Reshaping a nanobody against a RelE/ParE family toxin

We start with a nanobody whose three binding loops rest on the helices and a neighbouring strand of a type II toxin-antitoxin system RelE/ParE family toxin from Verrucomicrobiota. The structures and effects on binding we discuss are a model's predictions, plausible perhaps, but never measured.

Target: MREIVFYESDLGNKPVEEFLDNLDPAPRAKVVRTLELLRAQHIVPSKFWQKLSGTNLWELRVEYAGNIYRLLAATAKGNRVILVHGFQKKSQKTPRQDMEIAEQRQKGYLQTHGYL

Starting nanobody: QVQLVESGGGSVQAGGSLRLSCAASGQTFTVFLVGWFRQAPGKEREGVAALLKLIGKTYYADSVKGRFTVSLDNAKNTVYLQMNSLKPEDTALYYCAAGLSLSRTKLSPSAYDYWGQGTQVTVSA

Predicted complex (target, then binder):
């Protein structure tokens, strides 16, 4: 249903794929399964997938063994979900920095692929 | 642990077709990348085709583009390589491989963690 796209920078950097590669196999598998749910289901429970207030970004949240893994995404025409940033959050402090990274990548993607 | 078993190899005349199969078992949910490699006598193992499971993106060596197609049947945990318009240069031992990495070069052996024993393909002039 949705098309999942991994963001790639103009220089060929693949930050979300690298984030996933750096996870242990078990939490990575759970994140990938949750992405498959997002891809295939018209309705996804809000505990996994929600729009971030005050932004044009969405967040996929995956809990495994007391850790929370988060993927930030932009949406675009054609039911595209562009994964722009991934992080694991235990600290209270990094959400602004992660949001800024995601917003910069979203802007870059839309400038080259159209928003409308 | 993931186990891979190839089948479908054999002999065929140039211009013919073969379909290779690779049955996967074990902890297949950990696999993100599936691929086909080949090795002719006296040559290095080279990547032929790969498929990134999550998004279904495929990759092909230039020498096989338009002739070979990789596909996956998730319900059967089976990877296929459809080989059309075969040439004598395609003669090799073909290996199925499975990888846990998303970001590495998809046609490089270093992206793969599990390997099958191989199935022989022989293409006669």
């Amino acid at each position: 249903m949705r098309e999942i796209v991994f963001y790639e920078s103009d220089l060929g950097n693949k930050p979300v794929e690298e984030f996933l590669d750096n996870l242990d196999p078990a939490p990575r598998a759970k994140v990938v399964r949750t992405l498959e749910l997002l891809r295939a289901q018209h309705i996804v429970p809000s505990k996994f997938w929600q729009k971030l207030s005050g932004t044009n970004l969405w967040e996929l949240r995956v809990e495994y063994a007391g850790n929370i893994y988060r993927l930030l995404a932009a949406t675009a025409k054609g039911n595209r979900v562009i994964l722009v940033h991934g992080f694991q959050k235990k600290s209270q402090k990094t959400p602004r920095q992660d949001m800024e990274i995601a917003e910069q990548r979203q802007k870059g993607y839309l400038q080259t692929h159209g928003y409308l | 642990q993931v186990q891979l078993v190839e089948s479908g190899g054999g002999s065929v005349q140039a211009g013919g077709s073969l379909r290779l199969s690779c049955a996967a078992s074990g902890q297949t949910f950990t696999v993100f990348l599936v691929g086909w490699f080949r090795q002719a006598p006296g040559k290095e193992r080279e990547g032929v085709a790969a498929l990134l499971k999550l998004i279904g993106k495929t990759y092909y060596a230039d020498s096989v583009k338009g002739r070979f197609t990789v596909s996956l049947d998730n319900a059967k945990n089976t990877v296929y390589l459809q080989m059309n318009s075969l040439k004598p240069e395609d003669t090799a031992l073909y290996y199925c491989a499975a990888g846990l990495s998303l970001s590495r070069t998809k046609l490089s052996p270093s992206a793969y963690d599990y390997w099958g024993q191989g199935t022989q393909v022989t293409v006669s002039a």

Numbering runs sequentially along each chain, with no antibody scheme. In CDR1, Phe29 and Phe32 lie against the target's Ala29, Arg28 and Val32. In CDR2, Leu54 and Ile55 cover a largely hydrophobic patch around target Phe6. CDR3 follows the acidic helix bearing target Glu17, Glu18 and Asp21. Each step makes substitutions in the nanobody and is compared with the running best.

1. We put valine in place of Ile55, which touches target Ile4 and Phe6, and isoleucine in place of Leu102, which touches target Glu17 and Leu20 and bonds through its backbone to Asp21. The pair is predicted to be harmless but no improvement, so we keep the start. Val55 loses target Phe6 while Ile102 picks it up, perhaps an even trade.

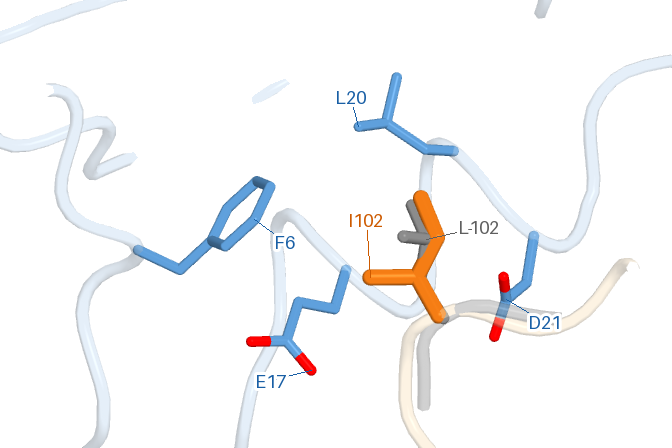
Isoleucine in place of Leu102 beside target Phe6, Glu17, Leu20 and Asp21, with the old side chain gray, the new one orange and the target's residues blue. Only one of the repeated predictions is pictured each time, with dashes for its possible hydrogen bonds; the text goes by what most predictions agree on, which may be fewer bonds.

2. Next comes threonine in place of Ile55, on target Ile4 and Phe6, with phenylalanine in place of Ser101, which hydrogen-bonds to target Asp21. This is predicted to be helpful and becomes the running best. Thr55 keeps the same partners, and Phe101 lies against Asp21 without the bond. The ring may bury more surface, but we cannot divide the credit.

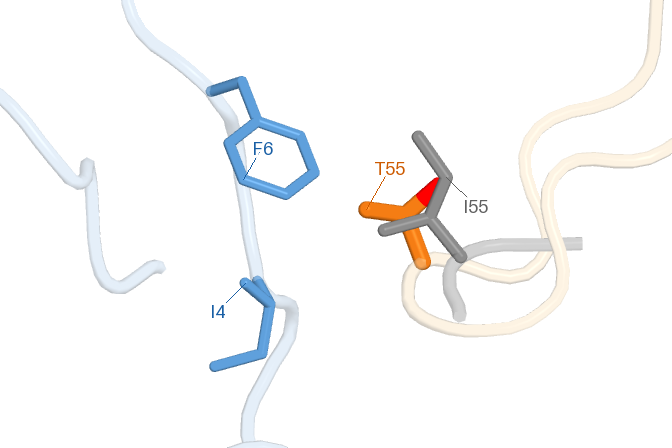
Threonine in place of Ile55, with target Ile4 and Phe6.

3. Phe32 rests on target Arg28 and Val32, and we try aspartate in its place. The change is predicted to be neutral, and we leave it behind. Asp32 gives up that packing and sits near the like charge of target Glu36, while the nanobody's Leu52 loses a contact with target Phe6. Apparently the ring is dispensable.

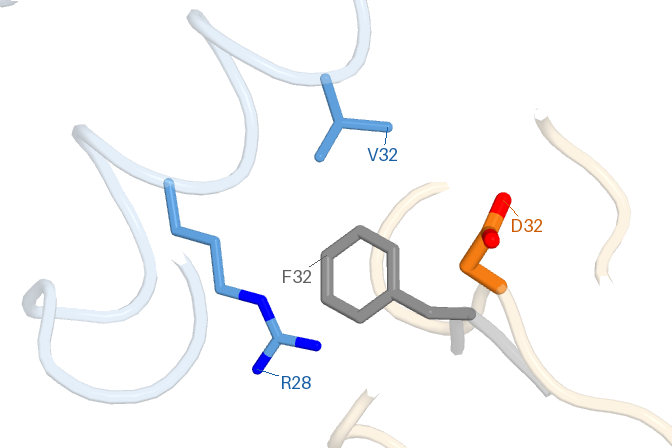
Aspartate in place of Phe32, with target Arg28 and Val32.

4. Now we put asparagine in place of that same Phe32, against target Arg28 and Val32. It is predicted to be very helpful, and we carry it forward. Asn32 only grazes those residues; the nanobody's Leu52 leaves target Phe6, and its Lys106 loses a salt bridge to target Glu17. Lost contacts hardly explain a gain. Possibly removing the ring relieves crowding, a benefit that aspartate's charge cancels.

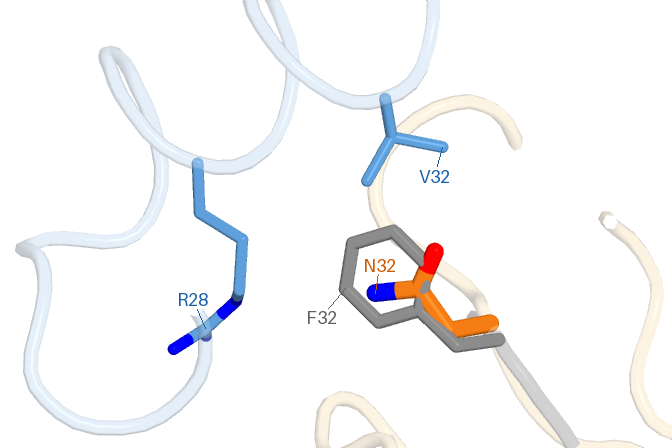
Asparagine in place of Phe32, with target Arg28 and Val32.

5. In CDR2, we try histidine in place of Leu54, which nestles against target Phe6, Leu35 and Glu36. This is predicted to be very harmful, and leucine stays. The nanobody no longer has a reliable placement on the target, suggesting that a polar ring is a poor match for this greasy patch.

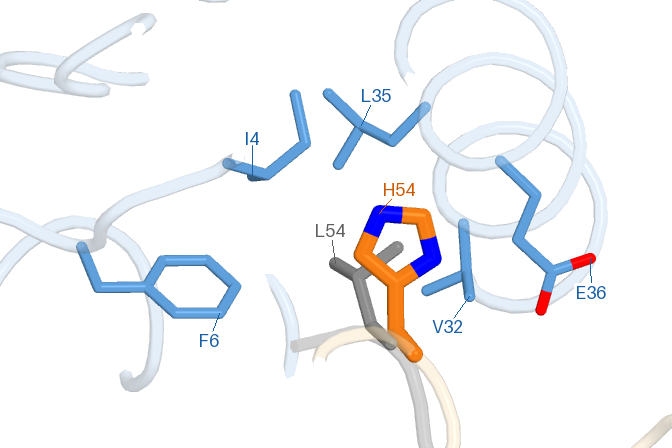
Histidine in place of Leu54, overlaid on the earlier pose, with target Phe6, Leu35 and Glu36.

6. We put tryptophan in place of Leu100, whose backbone hydrogen-bonds to target Arg28. The substitution is predicted to be strongly harmful and is dropped. Trp100 keeps the bond and reaches target Pro25, and the Leu52 and Lys106 contacts lost in step 4 return. But the nanobody's Phe101 loses its packing on target Arg28, so the bulky indole may be displacing its neighbour.

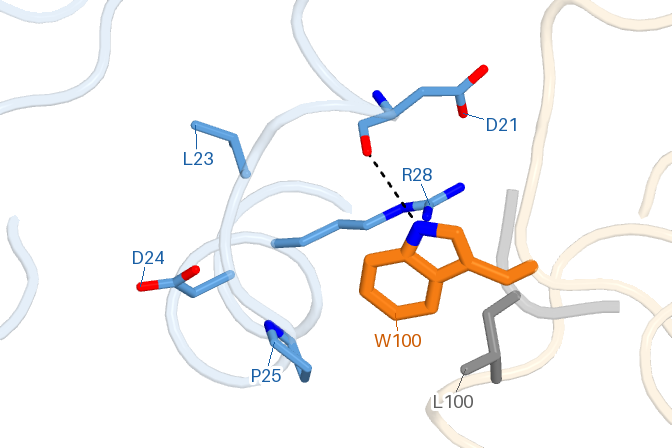
Tryptophan in place of Leu100, with target Asp21, Pro25 and Arg28.

7. Here we have valine in place of Leu33 and arginine in place of Gly56, neither of which steadily touches the target. Together they are predicted to be helpful, giving a new running best. Val33 still makes no lasting contact, and Arg56 approaches the like charge of target Arg39. However, the nanobody's Leu52 and Leu102 now both reach target Phe6, so the loops may be settling better.

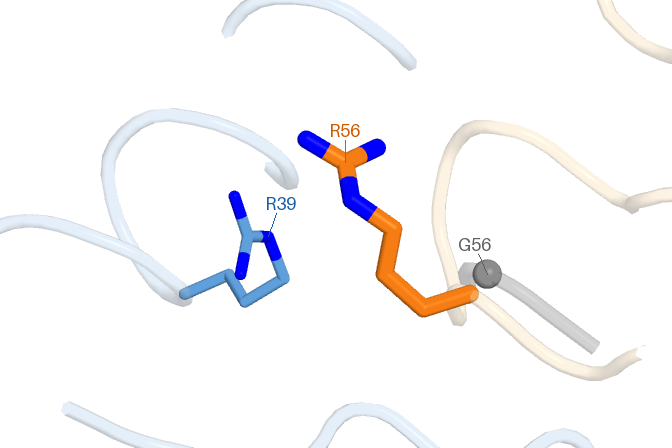
Arginine in place of Gly56, with target Arg39.

8. We try isoleucine in place of Thr105, a CDR3 residue without a steady partner on the target. It is predicted to be harmless, with no gain, and the running best stands. Ile105 finds no partner either, which probably explains the indifference.

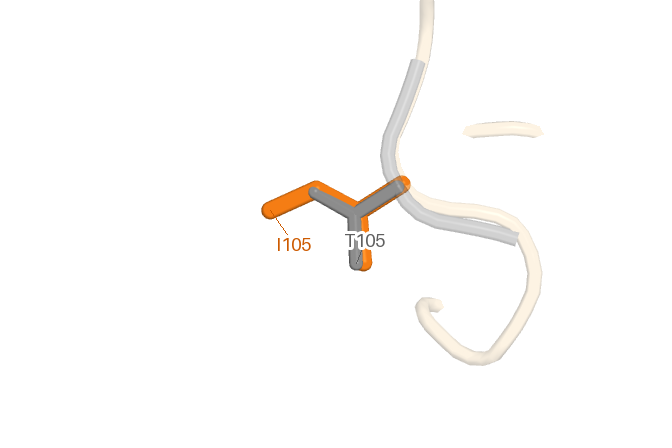
Isoleucine in place of Thr105, with no target residue near enough to draw.

9. This step puts alanine in place of Val31, which has no steady contact, and proline in place of Leu102, which touches target Phe6, Glu17 and Leu20 and bonds to Asp21. The pair is predicted to be very harmful, and we discard it. No convincing pose emerges. Proline is the likelier culprit, since it lacks the backbone NH to donate to Asp21, though it is not tested alone.

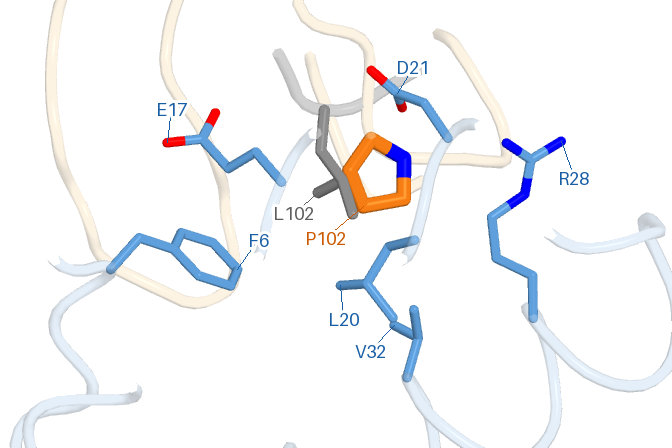
Proline in place of Leu102, with target Phe6, Glu17, Leu20 and Asp21.

10. Four substitutions come together: glutamine in place of Leu52, on target Phe6; phenylalanine in place of Arg56, near target Arg39; and isoleucine in place of both Val31 and Thr105, which lack steady contacts. The set is predicted to be helpful, and all four go forward. Gln52 keeps Phe6 and hydrogen-bonds to target Glu17. Phe56 packs against Arg39, as do hydrogen bonds from the backbone of the nanobody's Lys53 and Leu54, while neither isoleucine engages the target. Trading repulsion for an aromatic face probably helps, but no single substitution can claim the gain.

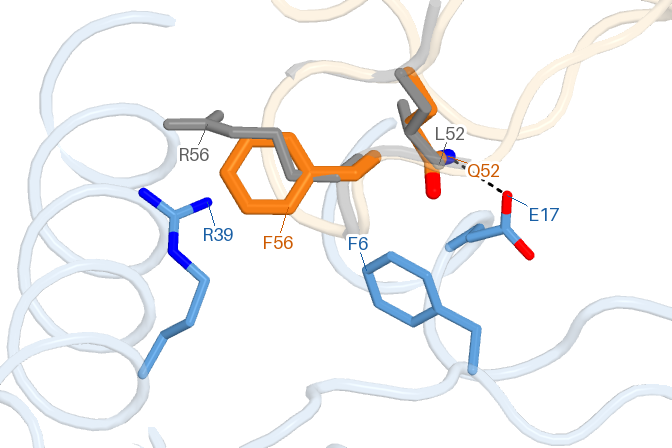
Glutamine in place of Leu52 and phenylalanine in place of Arg56, with target Phe6, Glu17 and Arg39.

11. We put histidine in place of Leu54, now touching target Ile4, Phe6, Leu35, Glu36 and Arg39, and arginine in place of Phe101, on target Asp21 and Arg28. The combination is predicted to be severely harmful and is set aside. His54 touches target Val32 and bonds to Glu36 but leaves the hydrophobic patch, and Arg101 keeps only Asp21. The nanobody's Lys53 also loses target Arg39, and its Leu102 loses target Phe6. A new polar bond seems poor compensation for that packing.

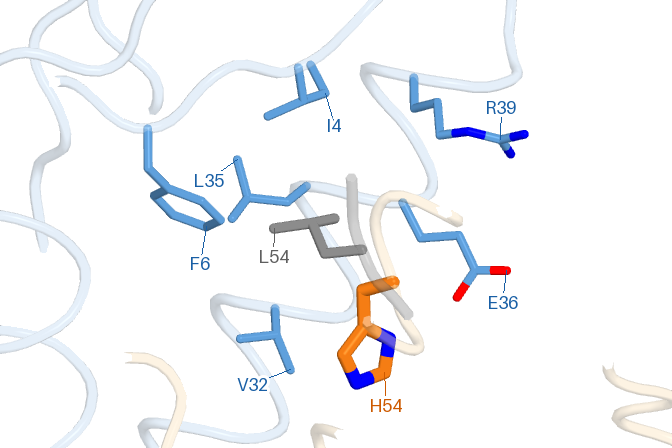
Histidine in place of Leu54, with target Phe6, Val32, Leu35, Glu36 and Arg39.

12. We try the original isoleucine in place of Thr55, which sits on target Ile4 and Phe6. This is predicted to be harmful, so threonine remains. Ile55 touches the same residues, yet the nanobody's Gln52 loses target Phe6 and Glu17, and its Lys53 loses target Arg39. The larger side chain may nudge the loop out of position.

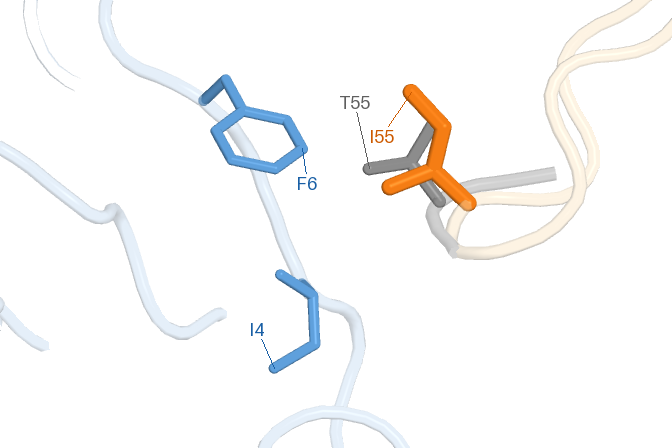
Isoleucine in place of Thr55, with target Ile4 and Phe6.

13. Next is phenylalanine in place of Leu102, which lies on target Phe6, Glu17 and Leu20 and bonds to Asp21. It is predicted to be harmless, without advancing the running best. Phe102 keeps all this and adds target Val32, but the nanobody's Gln52 loses its bond to Glu17. The gain and loss may cancel.

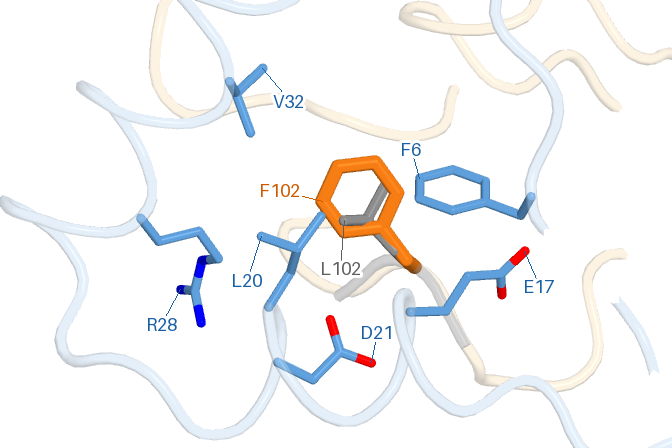
Phenylalanine in place of Leu102, with target Phe6, Glu17, Leu20, Asp21 and Val32.

14. We put arginine in place of Leu54, on the patch around target Phe6, and glutamate in place of Phe101, on target Asp21 and Arg28. These are predicted to be very harmful, and neither is kept. The pose becomes uncertain. Either could be responsible: Arg54 would bring charge into a hydrophobic site, and Glu101 would face an acidic residue.

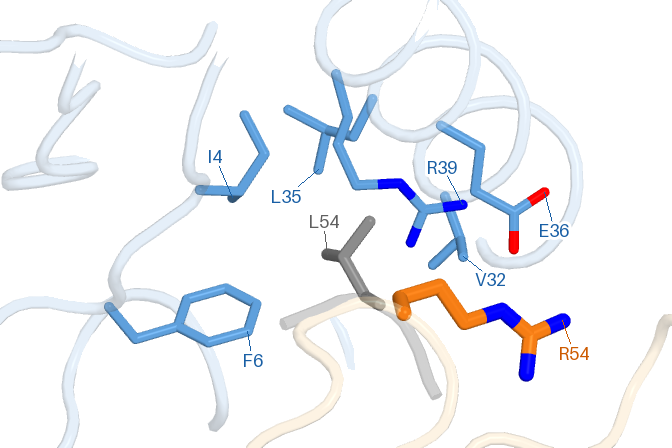
Arginine in place of Leu54, overlaid on the earlier pose, with target Ile4, Phe6, Leu35 and Arg39.

15. In CDR2 we put arginine in place of Gln52 and glycine in place of Leu54, both touching target Phe6. In CDR3 we put lysine in place of Leu100, bonded to target Arg28, and methionine in place of Leu102, also on Phe6. The set is predicted to be highly harmful, and we abandon it. With no dependable pose we cannot assign blame, though glycine removes Leu54's packing altogether.

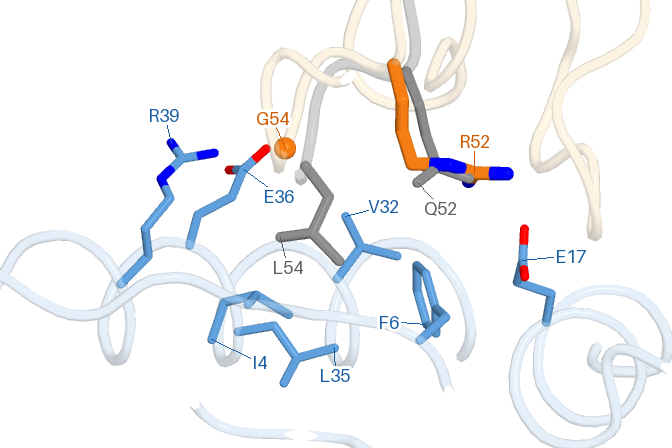
Glycine in place of Leu54 and arginine in place of Gln52, overlaid on the earlier pose, with target Phe6, Glu17 and Leu35.

16. We try isoleucine in place of Phe56, on target Arg39, and glycine in place of Ser103, which touches target Glu17 and Glu18 and bonds to Asp21 through both backbone and side chain. This is predicted to be very harmful, so the running best holds. Ile56 only brushes Arg39, and Gly103 keeps just the backbone bond. The nanobody's Gln52 and Thr55 lose packing on the target's strand, and its Lys57 nears the like charge of target Lys14. Both loops seem to loosen.

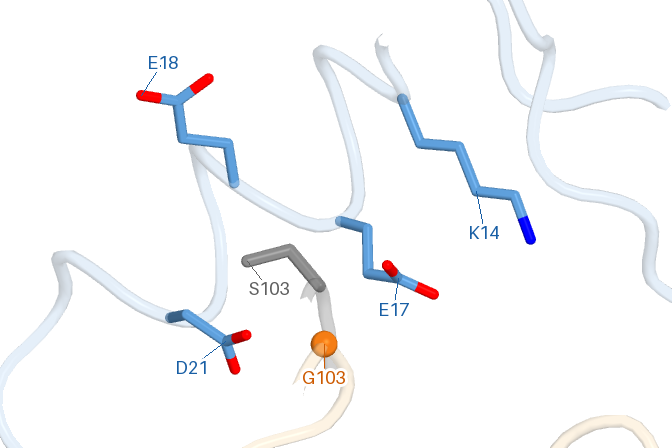
Glycine in place of Ser103, with target Lys14, Glu17, Glu18 and Asp21.

17. Around target Phe6 we put asparagine in place of Gln52, glutamine in place of Leu54 and methionine in place of Thr55, along with asparagine in place of Ser103, at target Asp21. The group is predicted to be strongly harmful and goes no further. Its placement is unresolved. A polar residue at nanobody position 54 is a suspect, given step 5, but the others may contribute.

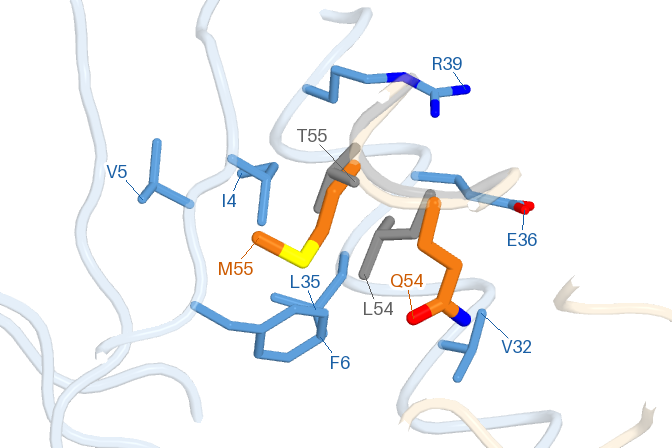
Glutamine in place of Leu54 and methionine in place of Thr55, overlaid on the earlier pose, with target Ile4, Phe6 and Leu35.

18. We put glutamine in place of Leu100, bonded to target Arg28, and alanine in place of Ser103, on target Glu17, Glu18 and Asp21. The pair is predicted to be harmless but no better, and is not adopted. Gln100 also bonds to Arg28. Ala103 keeps the packing and the backbone bond to Asp21, and adds packing and a backbone bond to target Lys14. Serine's hydroxyl therefore looks replaceable.

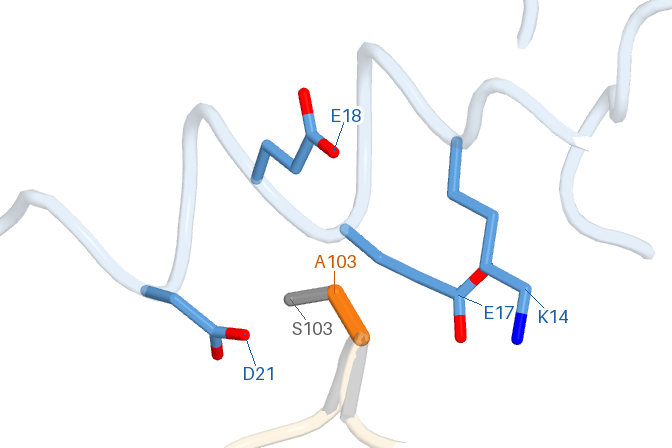
Alanine in place of Ser103, with target Lys14, Glu17, Glu18 and Asp21.

The best design is the one from step 10, with Ile31, Asn32, Val33, Gln52, Thr55, Phe56, Phe101 and Ile105. It is predicted to be far better than the start, and its interface is modelled with confidence.

Final nanobody: QVQLVESGGGSVQAGGSLRLSCAASGQTFTINVVGWFRQAPGKEREGVAALQKLTFKTYYADSVKGRFTVSLDNAKNTVYLQMNSLKPEDTALYYCAAGLFLSRIKLSPSAYDYWGQGTQVTVSA

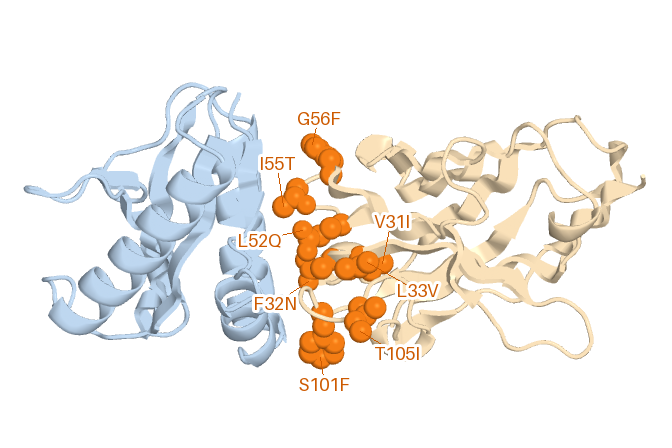
The final complex, with the target pale blue, the nanobody pale orange and side chains that differ from the start as orange spheres.

So what does this target want? In CDR2, the predictions favor leucine at 54, on the target's Ile4, Phe6 and Leu35; every variant without it fares far worse, though only histidine is tested alone. They favor threonine over isoleucine at 55. The best design also has Gln52 reaching target Glu17 and an aromatic Phe56 against target Arg39, both adopted as part of a group.

In CDR3, the predictions favor backbone bonds from positions 102 and 103 to target Asp21, with a hydrophobic leucine or phenylalanine at 102 and a small serine or alanine at 103. Phe101 covers target Asp21 and Arg28, and position 100 bonds to that arginine. In CDR1, Phe29 stays on target Ala29, and position 32 does best with neutral asparagine.

They argue against polar residues at 54, tryptophan at 100 and acidic charge near target Glu36. Less certainly, they also disfavor charge at 101, proline at 102 and glycine at 103.